A nanobody against a c-type cytochrome from Sporocytophaga

The starting design is a nanobody of 122 residues that sits against a helical stretch of a Sporocytophaga c-type cytochrome and the strands and loops beside it. Its CDR2 faces the helix bearing target Glu41, Tyr42 and Thr45. Its CDR3 reaches target Asp51 and the strand around Phe63, while Lys32 of CDR1 forms a salt bridge with Asp51. All structures and binding effects described here are computed, not measured.

Target sequence: MNSKVVTVCLISIFLYNCNQIQKEAKDKVNISNDSLLKRGEYLVTIMACADCHSPKMKTDQGFVPDPDLTLSGHPSHKQLKDIDTSLTRTWAIFSEEGTASAGPWGVSYAANITSDPTGIGEWTQEQFNRAMKQGKYKGIEKARTLQPPMPWPSFAVLRDEDLKAIFTFLKSTKPIRNVPPDSKPRKDMNH

Starting nanobody: QVQLVESGGGLVQAGGSLRLSCAASGRTSGIKAMGWFRQAPGKERDIVAAIITKSGSPYYADSVKGRFTISRDNAKNTVYLQMNSLKPEDTAVYYCNALVYNGGSGFSYFSWGQGTQVTVSS

In silico complex, binder last:
């Protein structure tokens, strides 16, 4: 009788300690993930990703970011038309919303970088790092290089921990379905 | 334009506390974030803390995490930096800043305060 009681108590003490260790591990993981989200949000904000990747809405104070479309890229239905090929030989021009541009390189439309599948929702960290550090379109190893004005050469010096934070935040964003028009080289910018 | 007015700097002994304030005025509707940077003599200007306007999320540099707290009074467009357990290495000029979206240009820019001296004696 006393032996069975002692055995049950020892088993219960062991199981209780195991549960405490697992709870503490979960709490530490949650704290770490929350810290990454905050760091990522800070970095994305100060790097001004939204200036190019967020549609704007018109107000009496001018254009401001549309909070419903944050980071969703250039709207699919707003392809630039009749781009001045003479002016853009030596000048870069931006659409009034800042999500499209044209210049000596051709025409660029800012990508959807929300968590939606049409954005970066199905990307891996490795794909994201390749896009940011090497300028690979969609992070595909043999893909074309991202066009201006995406300043990936300036981002190539980001530390891996900061890239992890940025990607963690982007994966937490509101998913917004949008497939921007294709960016094109100069020879095809009006086609 | 956004104008930033700082206050609350001064001289304090190690282990002490100070509270910095920064009031924003002007075209504040475009403010995306507000925060504090510091510059010690002979060093670069470094981030201390920031608060994101949309989410209210604070961010802290590792060197101040757990000792400093950033907060915002949305009604007054004012941010505060509560600095506790101050160390001599916290001695610097502290600059308030704001990241502001300019709808006229389509780009964001930083607006800076003039700075307030914090000196922590041994």
């Amino acid at each position: 009788m006393n032996s069975k009681v002692v055995t049950v108590c020892l088993i219960s003490i062991f199981l209780y300690n195991c549960n405490q260790i697992q709870k503490e591990a979960k709490d530490k993981v949650n704290i770490s993930n929350d810290s990454l989200l905050k760091r990522g949000e800070y970095l994305v904000t100060i790097m001004a990703c939204a200036d190019c990747h967020s549609p704007k809405m018109k107000t009496d104070q001018g254009f401001v970011p549309d909070p419903d479309l944050t980071l969703s890229g250039h709207p699919s239905h707003k392809q630039l038309k009749d781009i001045d090929t003479s002016l853009t030989r030596t000048w870069a021009i931006f659409s009034e919303e800042g999500t499209a541009s044209a210049g000596p390189w051709g025409v660029s439309y800012a990508a959807n970088i929300t968590s939606d599948p049409t954005g970066i929702g199905e990307w891996t960290q490795e794909q994201f790092n390749r896009a940011m550090k090497q300028g690979k379109y969609k992070g595909i190893e043999k893909a074309r290089t991202l066009q201006p004005p995406m300043p990936w050469p300036s981002f190539a010096v980001l530390r891996d921990e900061d890239l992890k934070a940025i990607f963690t935040f982007l994966k937490s964003t509101k998913p917004i379905r949008n497939v921007p028009p294709d960016s094109k080289p100069r020879k095809d910018m009006n086609h | 334009q956004v104008q930033l007015v700082e206050s609350g700097g001064g001289l304090v002994q190690a282990g002490g506390s100070l509270r910095l304030s920064c009031a924003a005025s002007g075209r504040t509707s475009g403010i995306k974030a507000m925060g504090w940077f510091r510059q010690a003599p002979g060093k670069e200007r470094d981030i201390v803390a920031a608060i994101i306007t949309k989410s209210g999320s604070p961010y802290y540099a590792d060197s101040v995490k757990g000792r400093f707290t950033i907060s915002r009074d949305n009604a007054k467009n004012t941010v505060y930096l509560q600095m506790n357990s101050l160390k001599p290495e916290d001695t610097a000029v502290y600059y308030c800043n704001a990241l502001v979206y300019n709808g006229g240009s389509g780009f964001s820019y930083f607006s800076w305060g003039q700075g307030t001296q914090v000196t922590v004696s041994s």

Residues are numbered sequentially along each chain, without an antibody numbering scheme. Each trial alters the working design, the best found up to that point, and is compared with it.

Trial 1 makes the replacement Ser55→Ala in CDR2, where the serine hydrogen-bonds to target Glu41. The variant is predicted to bind much more weakly and has no reliable pose. Alanine is essentially serine without its hydroxyl, so the bond to the carboxylate probably matters.

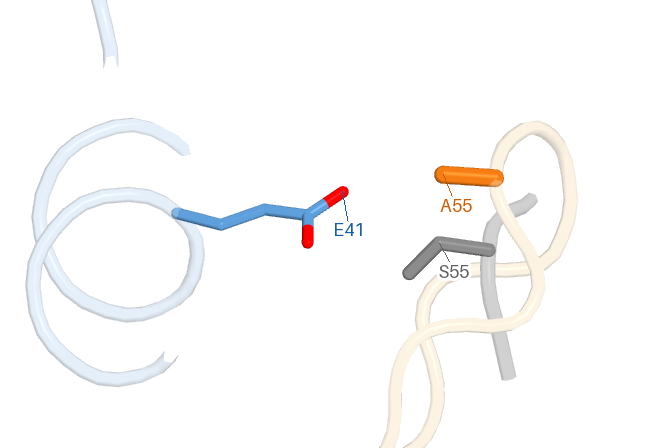
Ser55→Ala beside target Glu41, with the old side chain gray, the new one orange and the target blue. Throughout, dashed lines are the polar contacts of just the one model drawn; the text goes by what most predictions agree on, which may be fewer bonds.

Trial 2 tests Phe107→Tyr in CDR3, whose phenyl ring rests against target Phe94. Predicted binding is weaker. The tyrosine leaves Phe94 and only grazes target Asp51, while binder Ser29 gains contact with target Gln61. The lost aromatic packing may be a cost that these contacts do not repay.

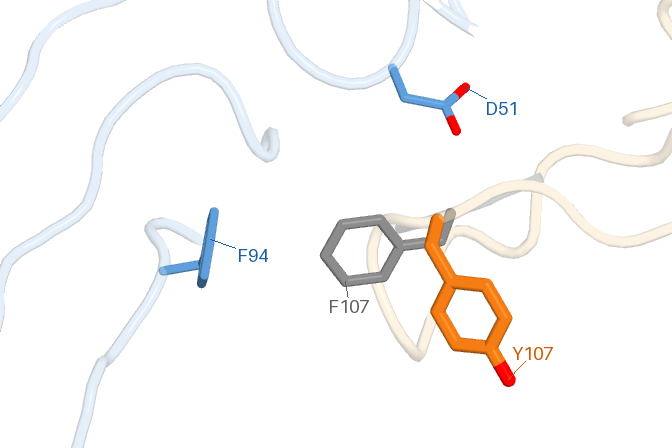
Phe107→Tyr with target Asp51 and Phe94.

Trial 3 returns to the serine bonded to target Glu41, with Ser55→Arg. This design is expected to bind much more weakly, and its placement is uncertain. Arginine can pair with glutamate, but its long side chain presumably cannot reproduce the close approach of a hydroxyl.

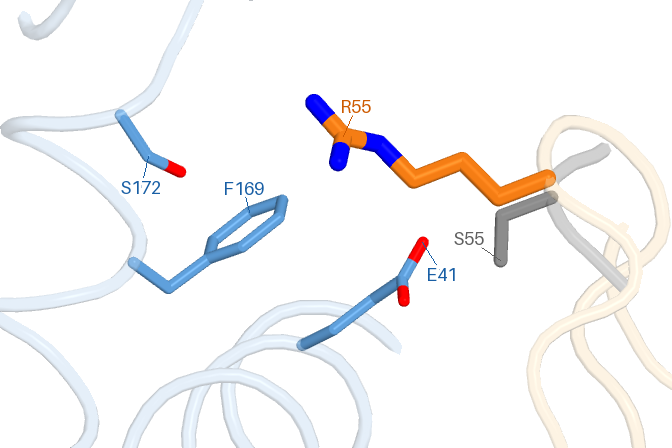
Ser55→Arg with target Glu41, Phe169 and Ser172.

Trial 4 introduces Ser108→His in CDR3. The serine hydrogen-bonds to target Asp51 through both backbone and side chain. The prediction is for far weaker binding, with no dependable pose. An imidazole can donate a hydrogen bond, but it is probably too large to preserve this arrangement.

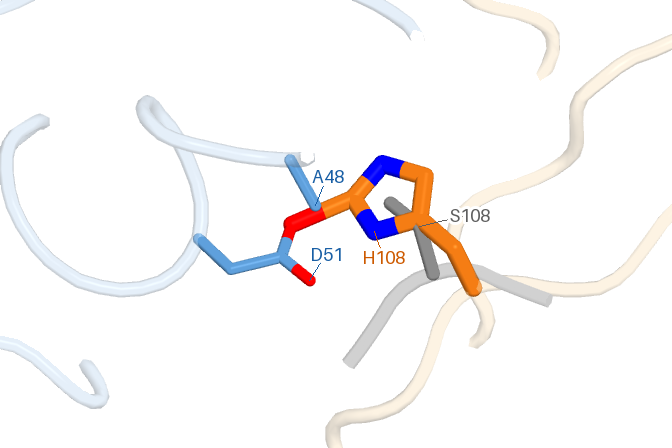
Ser108→His with target Ala48 and Asp51.

In trial 5, Ile52→Leu alters a CDR2 residue that lies against target Glu41 and Thr45. Predicted binding is about the same, and isoleucine stays. Leucine touches the same residues, although binder Ser57 loses its hydrogen bond to Glu41. The site appears to accept either aliphatic shape.

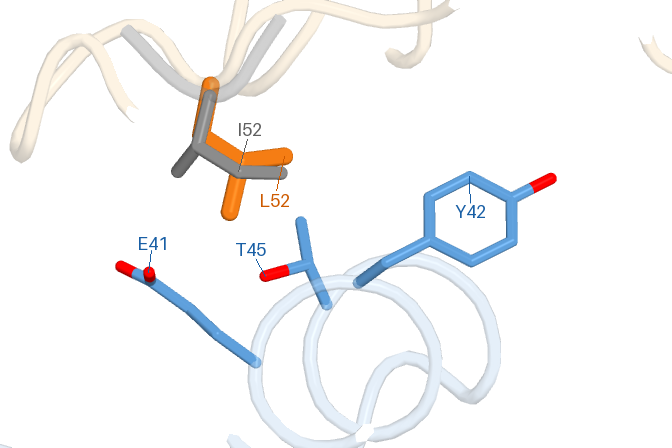
Ile52→Leu with target Glu41, Tyr42 and Thr45.

Trial 6 makes Gly103→Trp in CDR3, where glycine only brushes target Phe63. The variant is predicted to bind more weakly. Tryptophan nevertheless packs against target Gln61, Gly62 and Phe63 and hydrogen-bonds to the backbone of Gln61. These contacts do not explain the loss, though accommodating so large a ring may strain the loop.

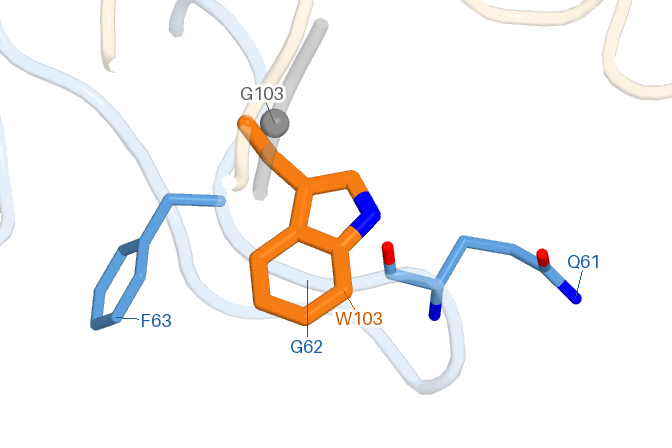
Gly103→Trp with target Gln61, Gly62 and Phe63.

Trial 7 applies Ser108→Leu to the serine that bonds to target Asp51. Binding is modelled as much weaker, and no convincing pose emerges. Leucine has no side-chain donor and would put a bulky hydrocarbon beside a carboxylate, both likely penalties.

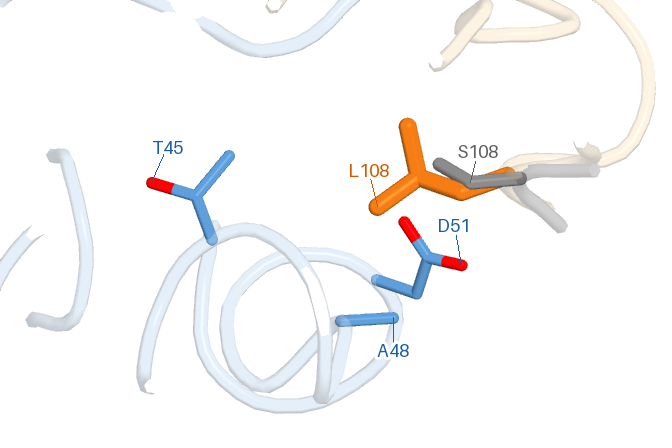
Ser108→Leu overlaid on the earlier design's pose, with target Thr45, Ala48 and Asp51.

Trial 8 combines Ser57→Thr in CDR2 with Phe107→Arg in CDR3. The serine hydrogen-bonds to target Glu41, and the phenylalanine touches target Phe94. The pair is predicted to bind more tightly, and both replacements enter the working design. Threonine keeps the bond to Glu41 and adds packing against target Lys38, plausibly through its extra methyl group. Arginine makes only slight contact with target Asp51, though its charge may suit that acidic neighbourhood. Neither replacement can be credited separately, but the Phe94 contact is evidently dispensable in this combination.

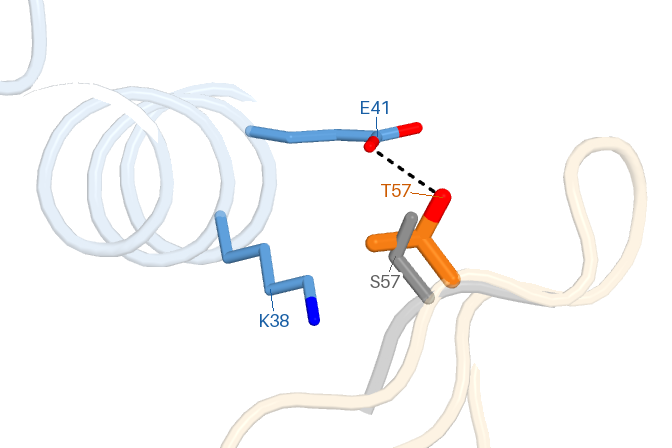
Ser57→Thr with target Lys38 and Glu41.

Trial 9 tests Ser108→Asp, again at the hydrogen-bonding partner of target Asp51. The design is expected to bind far more weakly and cannot be placed with confidence. Aspartate is small and polar, but it probably repels Asp51 where serine offers it a donor.

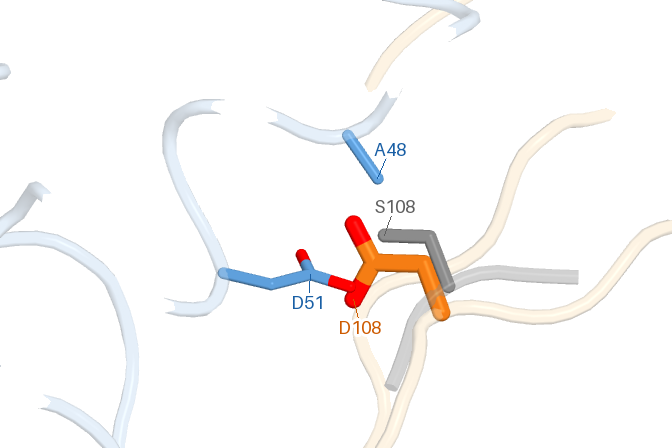
Ser108→Asp with target Ala48 and Asp51.

Trial 10 repeats Ser108→Leu in the working design that now carries Thr57 and Arg107, with the serine still bonded to target Asp51. Predicted binding is again much weaker, without a reliable pose. The apparent need for a small hydroxyl-bearing residue holds in both backgrounds.

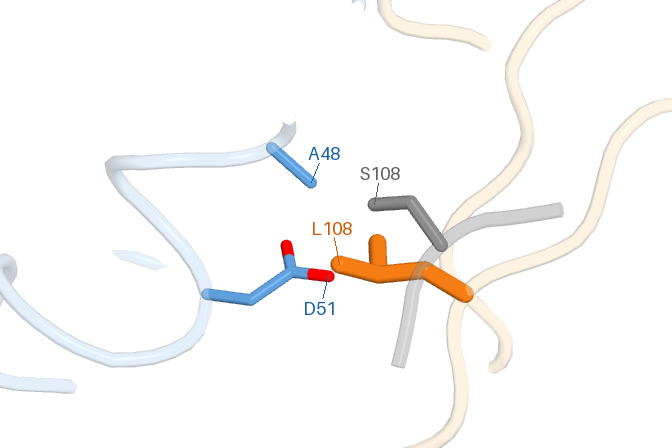
Ser108→Leu overlaid on the earlier design's pose, with target Ala48 and Asp51.

Trial 11 pairs Ala50→Trp with Tyr59→Met in CDR2. Both original residues lie against target Tyr42, and Tyr59 also touches target Arg39. The variant is predicted to bind much more weakly, with no settled position on the target. Tryptophan may crowd a space that fits alanine, and methionine gives up a flat packing surface, but the trial cannot separate these effects.

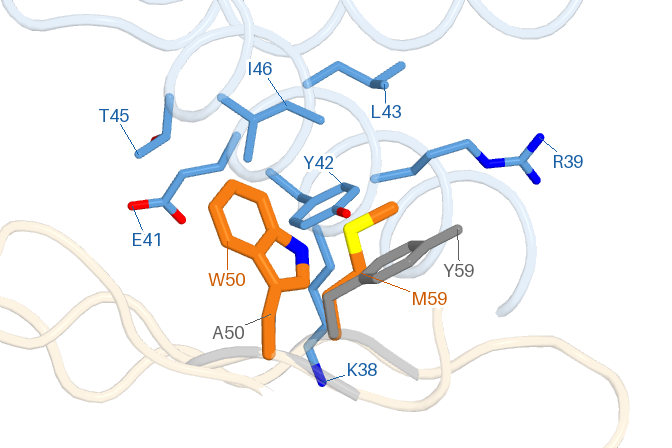
Ala50→Trp and Tyr59→Met overlaid on the earlier design's pose, with target Lys38, Arg39, Glu41, Tyr42, Leu43, Thr45 and Ile46.

Trial 12 makes Ala33→Leu in CDR1, where alanine scarcely reaches target Thr45. Tighter binding is predicted, and Leu33 joins the working design. Leucine packs against target Tyr42 and Thr45, probably filling space that the methyl group leaves open beside the helix. Binder Lys54 also comes to touch target Pro67 and hydrogen-bond to its backbone, which may contribute.

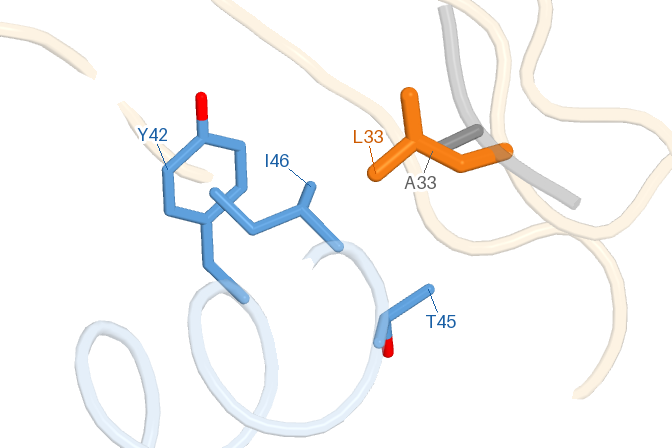
Ala33→Leu with target Tyr42, Thr45 and Ile46.

Trial 13 introduces Tyr101→Val in CDR3. The tyrosine lies against target Asp51, Lys56, Phe63, Val64 and Pro65. The variant is expected to bind far more weakly. Valine only grazes Phe63, binder Ile52 loses target Thr45, and binder Lys54 leaves target Pro67. Binder Gly103 gains a backbone hydrogen bond with Phe63, and binder Arg107 packs against Asp51, but these apparently cannot make up for a ring that spans the gap between helix and strand.

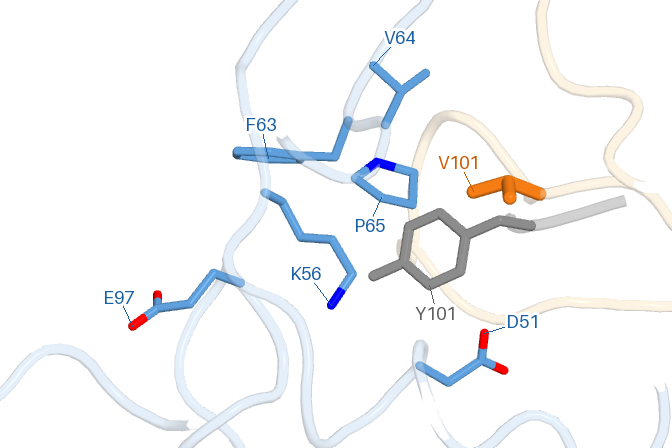
Tyr101→Val with target Asp51, Lys56, Phe63, Val64, Pro65 and Glu97.

Trial 14 tests Gly103→Pro, at a glycine now in slight contact with target Phe63 and Glu96. This design is predicted to bind more tightly and becomes the working design. Proline packs against target Gln61, Gly62 and Val64, and binder Tyr101 gains a hydrogen bond to the backbone of Phe63. The gain comes although binder Ser29 loses a hydrogen bond to Gln61 and binder Lys54 loses its contacts with target Pro67. Unlike tryptophan, proline is compact and restricts the backbone, so it may hold CDR3 in a shape that fits the strand.

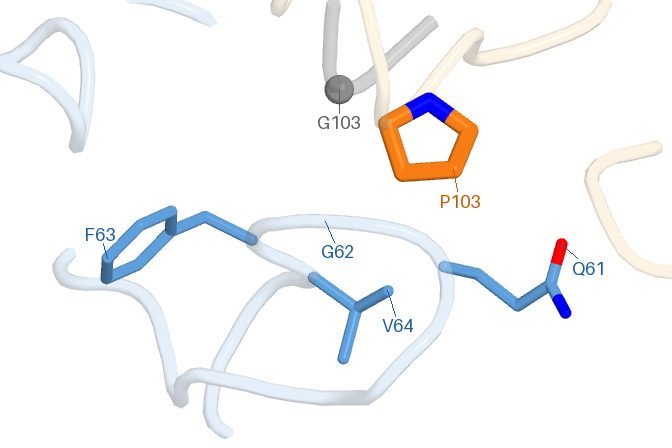
Gly103→Pro with target Gln61, Gly62, Phe63 and Val64.

Trial 15 combines Met34→Gln in CDR1 with Thr53→Val in CDR2. Neither original residue is in steady contact with the target. Predicted binding is essentially unchanged, and the pair is not kept. The new side chains make no lasting contact either, which probably accounts for the result.

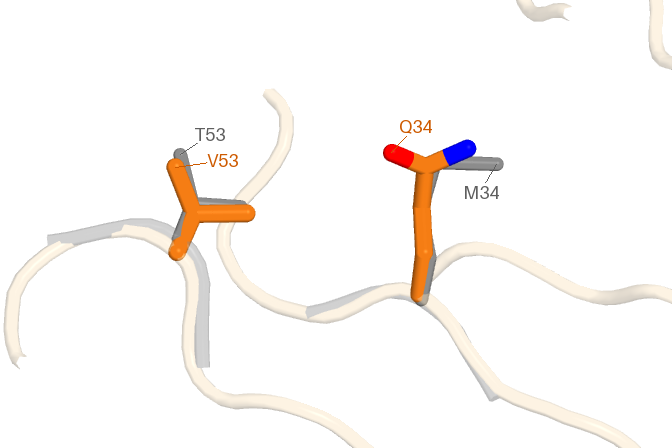
Met34→Gln and Thr53→Val, with no target residue near enough to draw.

Trial 16 tests Met34→Gln alone, at the same position away from the target surface. The variant is predicted to bind about as tightly as the working design, so methionine remains. Glutamine again finds no steady partner on the target, suggesting that the neutral result for the pair hides no large opposing effects.

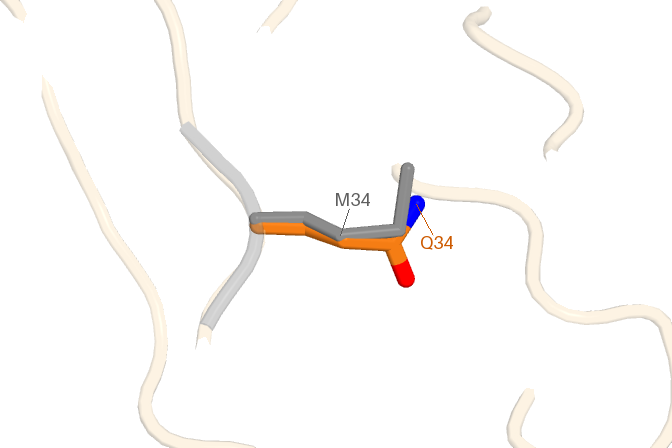
Met34→Gln, with no target residue near enough to draw.

The best design overall is the one from trial 14, carrying Ala33→Leu, Ser57→Thr, Gly103→Pro and Phe107→Arg. It is predicted to bind much more tightly than the starting design, and its modelled interface is confident.

Final nanobody: QVQLVESGGGLVQAGGSLRLSCAASGRTSGIKLMGWFRQAPGKERDIVAAIITKSGTPYYADSVKGRFTISRDNAKNTVYLQMNSLKPEDTAVYYCNALVYNPGSGRSYFSWGQGTQVTVSS

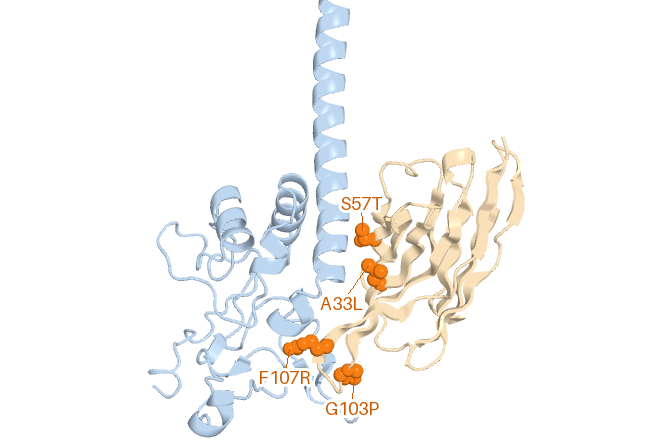
The final complex, with the target pale blue, the binder pale orange and the side chains that differ from the start as orange spheres.

The predictions favor a binder that meets the target's interface carboxylates with small hydroxyl groups. Binder Ser55 and Thr57 serve target Glu41, while binder Ser108 serves target Asp51 alongside the salt bridge from Lys32. Removing the hydroxyl at 55 or 108 is strongly disfavored, whether the substitute is smaller, larger or charged.

Along the target helix from Arg39 to Ile46, the modelled interface rests on closely fitted, largely nonpolar side chains: binder Leu33, Ile47, Ala50, Tyr59, Leu99 and Phe110, with isoleucine or leucine at 52. Modest growth from alanine is favored at 33, whereas tryptophan at 50 together with methionine at 59 is best avoided. Against the target strand around Phe63, the predictions favor the broad ring of binder Tyr101 over a short branched side chain, and a compact proline at 103 over a bulky tryptophan. Binder positions 34 and 53 make no steady contact and show no predicted benefit from the replacements tried.